Designing a nanobody against a Saprospirales DUF2007 protein

The site on this target posed a problem of mixed chemistry. A strand rich in hydrophobic residues lay among acidic and basic side chains, so a binder had to cover greasy surface without burying charges or backbone polar groups unpaired. The target was a DUF2007 domain-containing protein from Saprospirales, possibly just one domain of it, and the binder was a nanobody (VHH).

Target sequence: MEMETIFISVSELKVMTAMHLLKEAGITAHHINKMDSAHANIFGEIQIIVHKEDEDKARVILQEAEII

Starting nanobody: DVQLVESGGGLVQPGGSLRLSCAASGRTSRIYIMGWFRQAPGKAREFVVAINWNGNTDDAVSLEGRFTISRDNAKNTVYLQINSLRPEDTAVYYCASSPIINFDRTYYESIYKYWGQGTLVTVSS

Predicted structure:
């Protein structure tokens, strides 16, 4: 299934928190250290990706948690 | 699936002001960051200002606060107010948006998935 990036941060704490929230909601999520290849030039940025069918739910969860 | 249309460009005198608009349509629920970029002739496109879904803004320090973004959620529209215009502000101004719920580095062009066609601002010298 197709994966979508929904969150990018240099903060490991924010990424770990976001991953825990998504896991608690039953959403399959992964974190990877990659950005859009056309402009990928920053070390340490971590992306959270989810299945496309889950992306809107995942965004609401993270938005409501205010972990930005 | 998000469409952005800029308007409001034109010819202005140095020291003048101009307001640009960017109307969004389509899947607007996926707009988390809106930003303005500009490209002067022969130069790379550069970040101007952005606003995220919670209203926080980020602007290019080199522009000395002369560029202000604002948002009208009822119209899915953002505005760029440009004050104290200088000839070096002459550029094509682009509206862009991102579906990514992250504002750590909103000045990075790579996070912006949707782009408008641009509107030309010319400041007479």
């Amino acid at each position: 299934m197709e994966m979508e990036t929904i969150f990018i941060s240099v903060s490991e704490l924010k990424v770990m928190t976001a991953m825990h929230l998504l896991k608690e909601a039953g959403i399959t999520a992964h974190h990877i250290n990659k950005m859009d290849s056309a402009h990928a030039n920053i070390f340490g940025e971590i992306q959270i990706i989810v299945h496309k069918e889950d992306e809107d739910k995942a965004r609401v969860i993270l938005q409501e948690a205010e972990i930005i | 699936d998000v469409q952005l249309v800029e308007s409001g460009g034109g010819l202005v005198q140095p020291g003048g002001s101009l307001r640009l608009s960017c109307a969004a349509s389509g899947r607007t629920s996926r707009i988390y960051i809106m930003g303005w970029f500009r490209q002067a002739p022969g130069k790379a496109r550069e970040f101007v200002v952005a606003i995220n879904w919670n209203g926080n803004t980020d602007d290019a320090v080199s522009l000395e606060g002369r560029f202000t973004i604002s948002r009208d959620n009822a119209k899915n529209t953002v505005y760029l107010q440009i004050n104290s215009l200088r000839p070096e502000d002459t550029a094509v101004y682009y509206c862009a948006s991102s579906p990514i719920i992250n504002f750590d580095r909103t000045y990075y062009e790579s996070i912006y998935k949707y782009w408008g066609q641009g509107t030309l601002v010319t400041v007479s010298s």

Every structure and binding effect here came from a prediction model, so each is a plausible estimate rather than a measurement. Residues are numbered sequentially along each chain, not by an antibody scheme, and replacements always refer to the nanobody. The model could not place the starting design on the target with confidence. Each candidate was made from the best design so far and compared with it.

(1) N102V/F103L, in CDR3, was predicted to improve binding. A defined complex appeared, with V102 against target I8 and L103 against target F7, S9, K14 and I68. The backbone of L103 also hydrogen-bonded to that of target I8. Aliphatic side chains plausibly suited this hydrophobic strand, although neither replacement could be credited alone. Both were carried forward.

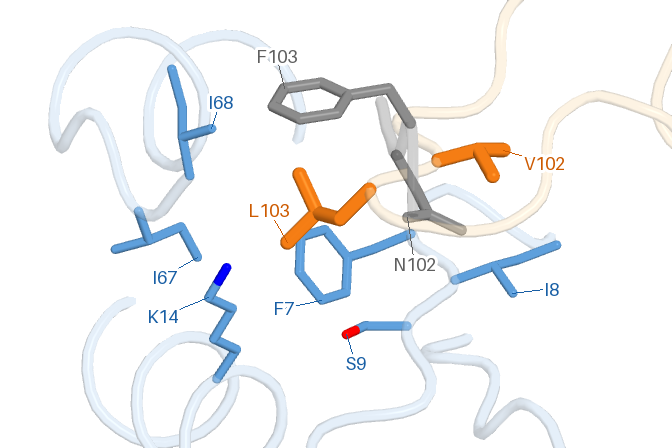
N102V/F103L near target F7, I8, K14 and I68, with old side chains in gray, new ones in orange and target residues in blue. The close-ups each come from a single predicted structure, whose polar contacts are dashed; the text goes by what most predictions agree on, which may be fewer bonds.

(2) R30G/I101G/V102S/Y108S was predicted to bind far worse, and the model lost any reliable placement. In CDR1, R30 had formed salt bridges with target E55 and D56. I101 had paired with the backbone of target I6 and I8 while touching F7 and R59, and V102 and Y108 had rested on target I8 and E45. Shrinking them all probably removed too much interface, and the candidate was dropped.

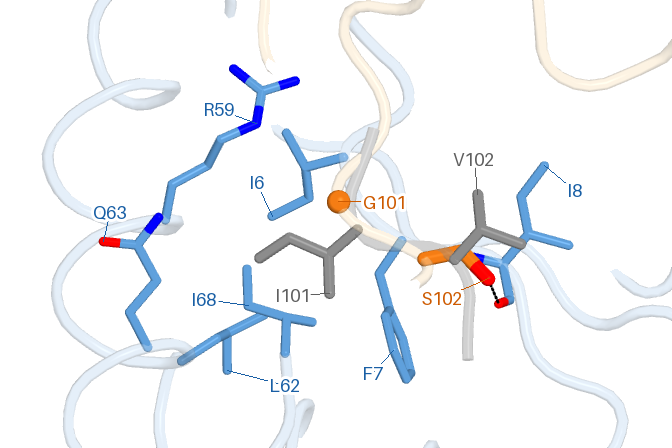
The I101G/V102S replacements near target I6, F7, I8 and R59.

(3) With W53K, in CDR2, predicted affinity increased. The tryptophan had leaned on target Q63 and I68, whereas the lysine hydrogen-bonded to Q63. Nanobody Y32 lost its contacts with target R59 and Q63, but P99 now reached R59 and I101 reached L62 and Q63. Removing the bulky ring may have let CDR3 settle against that helix. K53 was kept.

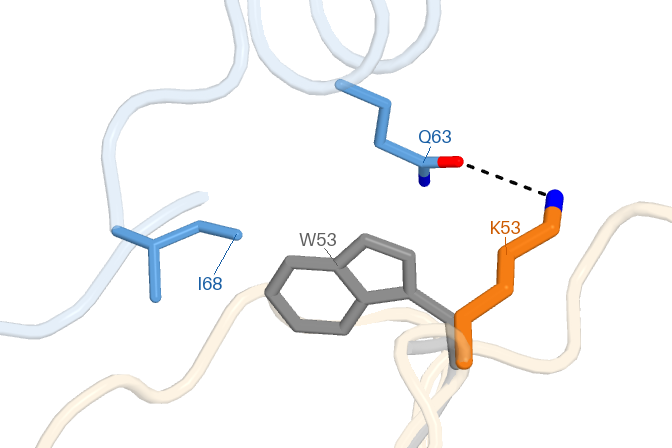
W53K beside target Q63 and I68.

(4) R105A/K113R, in CDR3, was predicted to impair binding. R113 formed salt bridges with target E4 and E55, where the lysine had made no lasting contact. Alanine, however, gave up the hydrogen bond from R105 to the target F43 backbone and its contact with E45. Nanobody I111 gained target I8, while L103 lost target S9 and Y108 lost target I42. The losses apparently outweighed the gains, and the pair was set aside.

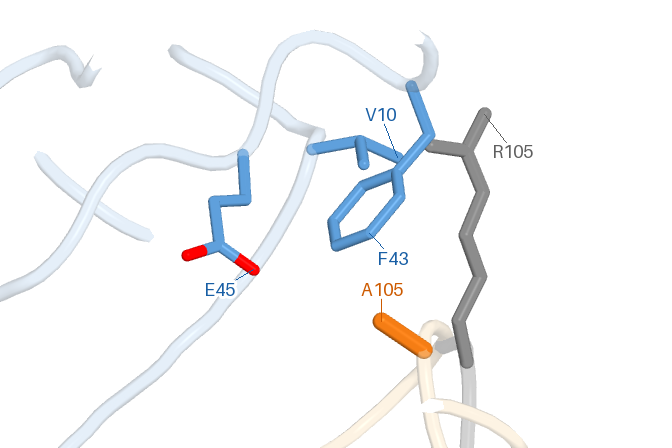
R105A near target V10, F43 and E45.

(5) L103V was predicted to diminish binding. Valine kept the contacts with target F7, S9 and K14 and the backbone bond to I8, and the only loss was between nanobody Y108 and target I42. The contacts therefore explained little, though a shorter, beta-branched side chain may have filled the space less well. Leucine stayed.

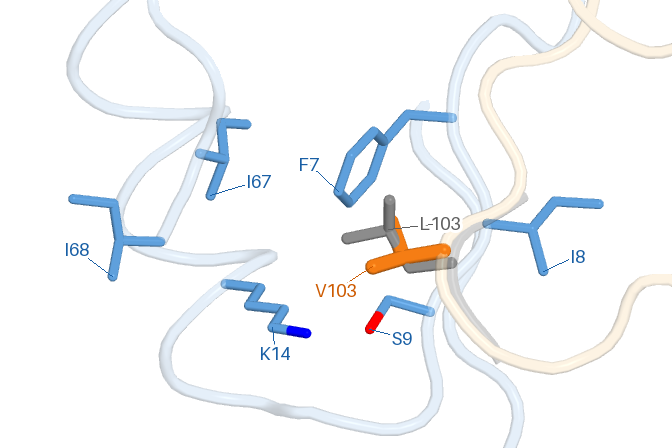
L103V among target F7, I8, S9 and K14.

(6) S98T/K113R was predicted to be helpful. Neither serine nor threonine at CDR3 position 98 made steady contact, but R113 again bridged target E4 and E55, and I101 gained contact with target I68. Arginine's broad guanidinium group can engage two carboxylates, making it the likelier contributor, though an indirect effect of T98 remained possible. This became the best design so far.

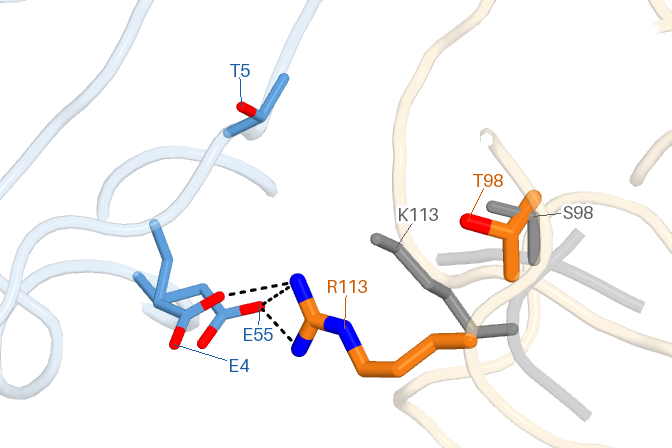
S98T/K113R with target E4, T5 and E55.

(7) For Y108L/I111L, in CDR3, predicted affinity decreased sharply. Y108 had only grazed target N41 and E45, and leucine still grazed E45. Either residue at 111 lightly touched target I8, while L103 lost target S9. Such small contact changes did not account for so large an effect. Neither replacement was retained.

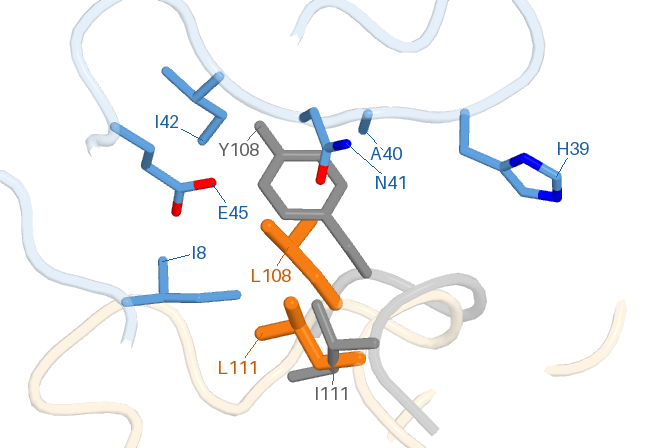
Y108L/I111L near target I8, N41 and E45.

(8) I101Y/L103Y/D104W/Y108L was predicted to be very harmful, leaving no trustworthy complex. I101 and L103 had paired with the target strand and together covered its F7, K14, L62, Q63 and I68. D104 had hydrogen-bonded to target S9 and the V10 backbone. Large aromatic rings probably crowded this closely fitted stretch, although Y108L may also have contributed. The candidate was discarded.

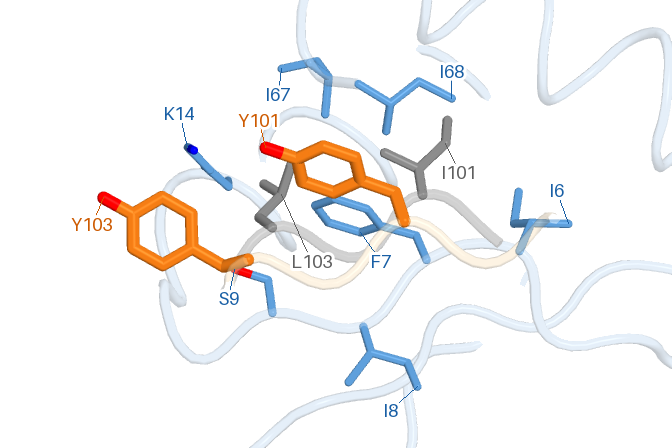
The I101Y/L103Y replacements against target I6, F7, I8, K14 and I68.

(9) R105A on its own was predicted to bind much worse. The hydrogen bond to the target F43 backbone disappeared, contact with target E45 became marginal, and L103 lost target S9. A new bond from R113 to the target T5 backbone evidently did not compensate. In this setting the arginine seemed to steady the loop, and it remained in place.

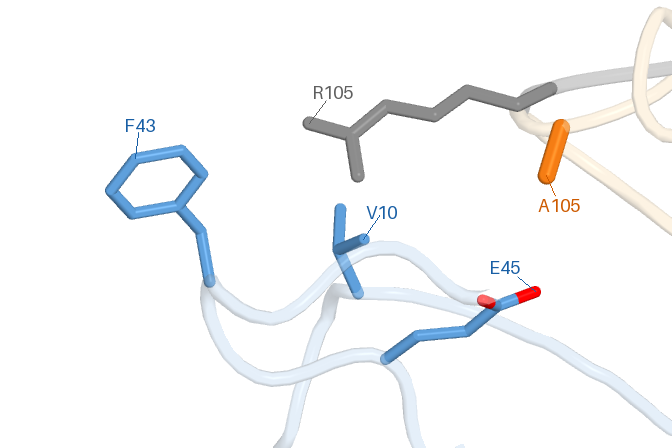
R105A alongside target V10, F43 and E45.

(10) K53R/N56G/L103V/S110G was predicted to impair binding severely. R53 preserved the hydrogen bond to target Q63, and CDR2 position 56 made no steady contact either way. V103 lost target K14, while glycine at CDR3 position 110 gave up serine's hydrogen bond to target H39. L103V had already been unfavorable alone, but its share here was uncertain. The set was rejected.

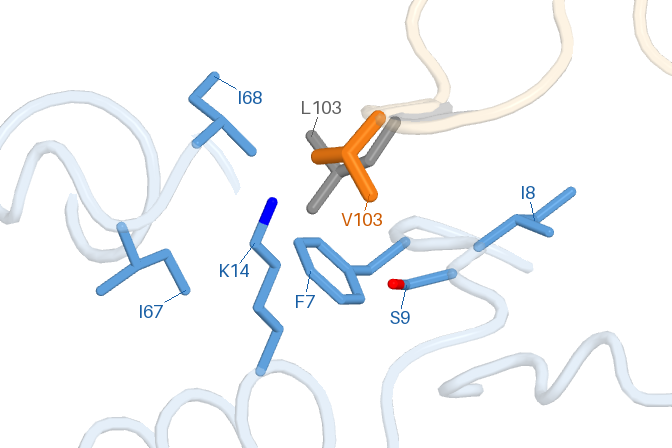
The L103V replacement near target F7, S9, K14 and I68.

(11) R105A/T106N/S110G/Y112F, all in CDR3, was predicted to boost binding. The bonds from R105 to the target F43 backbone and from S110 to target H39 were lost, and positions 106 and 112 had no steady contacts before or after. Their neighbors, however, found new partners. D104 traded hydrogen bonds to target S9 and V10 for a salt bridge with K14, the L103 backbone bonded to target S9, and Y108 hydrogen-bonded to target E45. The loop apparently rearranged in a way that made R105 dispensable, showing how much a replacement can depend on its company. All four were carried forward.

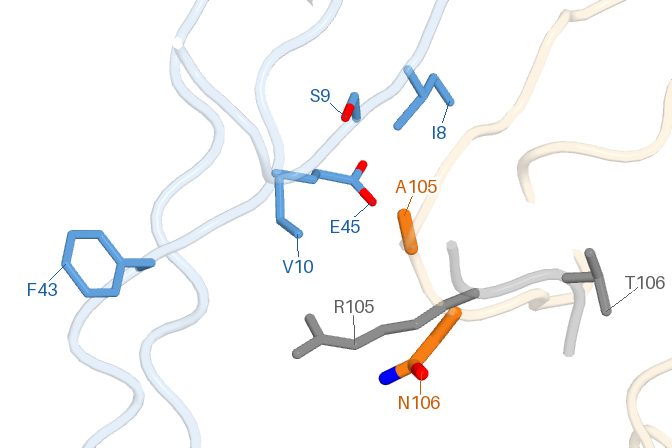
The R105A/T106N replacements near target I8, V10, F43 and E45.

(12) P99A/I100W/A105Q/Y108N was predicted to bind far worse, with no dependable binding position. P99 had rested on target R59, I100 had lain along target T5 through I8, and Y108 had bonded to target E45, while A105 had been peripheral. Losing proline's rigidity, forcing tryptophan against the strand or shortening residue 108 could each have contributed. None was adopted.

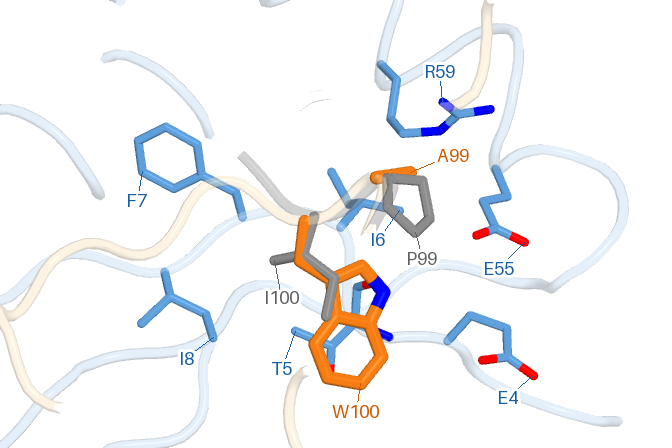
The P99A/I100W replacements, laid onto the earlier design's pose, near target T5 through I8 and R59.

(13) Predicted affinity fell steeply with I100V/D104R/Y108N/R113K. V100 kept the same strand partners. R104 made a backbone bond to target V10 but lost the salt bridge to K14, which a positive side chain cannot form. N108 lost the hydrogen bond to target E45, and K113 bridged target E4 but not E55. These losses probably outweighed new CDR1 contacts, including R30 with target E55. The best design so far stood.

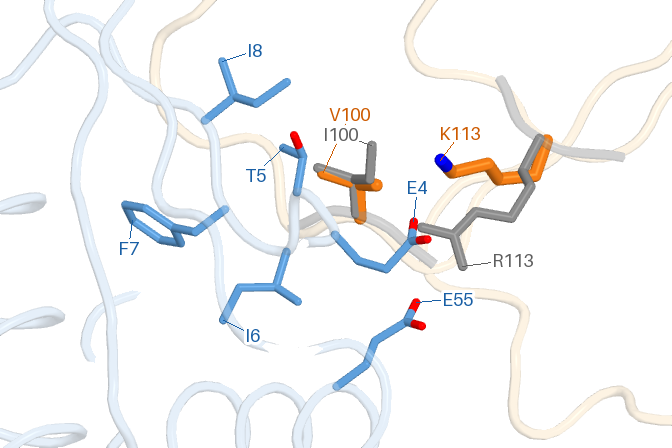
The I100V/R113K replacements near target E4, T5 through I8, and E55.

(14) P99E/R113S was predicted to be highly harmful, and the model could no longer position the nanobody confidently. Serine could not replace the salt bridges from R113 to target E4 and E55. Glutamate might have paired with target R59, which P99 had touched, but it also removed a backbone constraint and added negative charge near an acidic patch. The pair was abandoned.

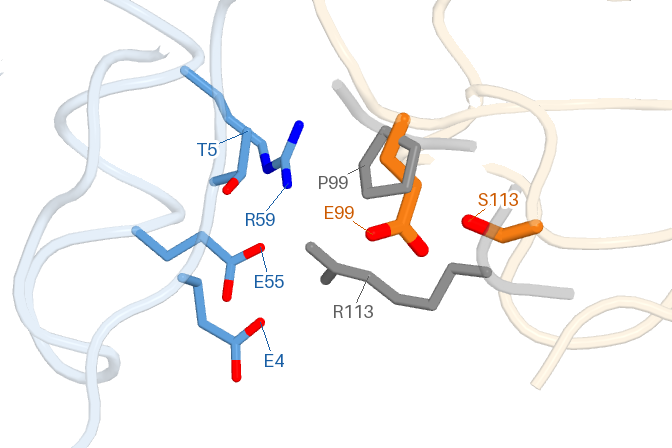
P99E/R113S near target E4, E55 and R59.

(15) I111K/R113K was predicted to diminish binding greatly. K111 still touched target I8 and added a salt bridge with E45, while K113 again reached only target E4, with R30 picking up E55. Meanwhile V102, L103 and Y108 lost side-chain contacts with target I8, K14 and E45, respectively. The new charge pairs seemingly came at the cost of close fit, and the candidate was not kept.

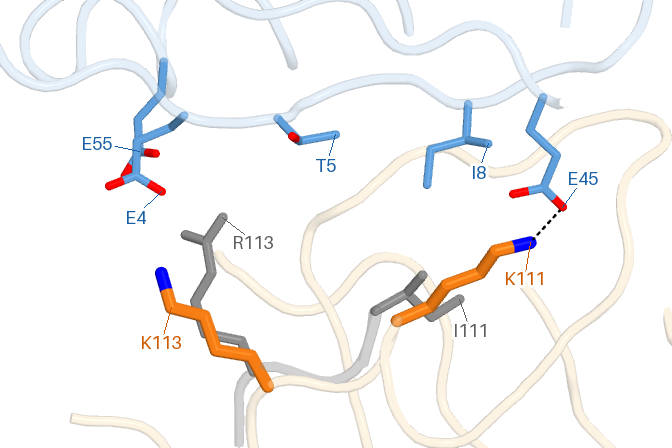
I111K/R113K with target E4, I8, E45 and E55.

(16) R30F/L103G was predicted to bind much worse. F30 lay against target D56 and R59, removing a possible repulsion from R59 but also the salt bridge to D56. G103 retained the backbone bond to target I8 yet lost F7, K14, I68 and the bond to S9, and V102 slipped off target I8. Backbone pairing without side-chain cover was probably insufficient, despite a few new contacts elsewhere. This pair was also dropped.

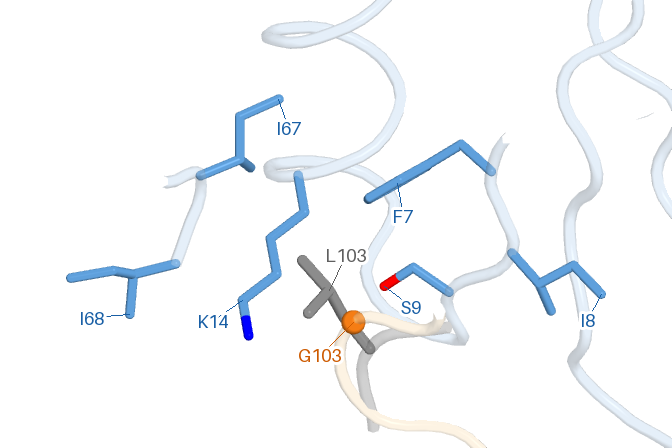
The L103G replacement near target F7, I8, K14 and I68.

Candidate 11 was the best overall, with a confidently modelled interface and far better predicted binding than the start. It carried W53K/S98T/N102V/F103L/R105A/T106N/S110G/Y112F/K113R.

Final nanobody: DVQLVESGGGLVQPGGSLRLSCAASGRTSRIYIMGWFRQAPGKAREFVVAINKNGNTDDAVSLEGRFTISRDNAKNTVYLQINSLRPEDTAVYYCASTPIIVLDANYYEGIFRYWGQGTLVTVSS

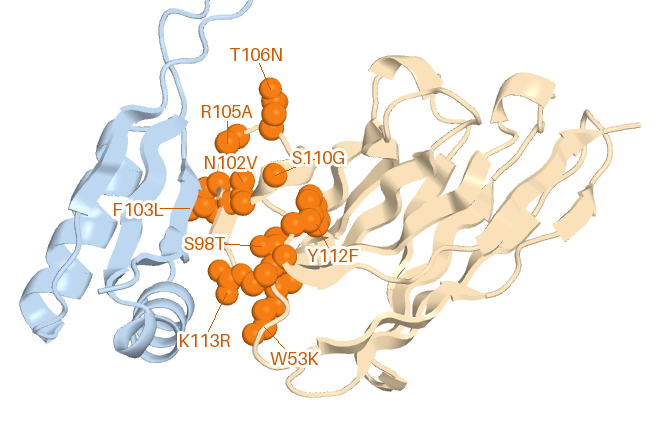
The whole final complex, with the target in pale blue, the nanobody in pale orange and side chains that differ from the start as orange spheres.

For this target, the predictions favored a CDR3 that paired its backbone with target I6, I8 and S9 and covered the surrounding hydrophobic surface with aliphatic side chains. Nanobody I100, I101, V102 and L103 formed that core, supported by P99 on target R59 and I111 on target I8. At 103, leucine did better than valine in a direct comparison.

Around the core, the predictions favored matched polar partners: R113 for target E4 and E55, D104 for target K14, Y108 for target E45, K53 rather than tryptophan for target Q63, and R27 and R30 for target D56. They disfavored candidates with glycine or large aromatics in the core, a shorter residue at 108, lysine at 111, or lysine or serine at 113, although those replacements were tested only in combinations. Removing R105 was favored only together with the other loop replacements of candidate 11.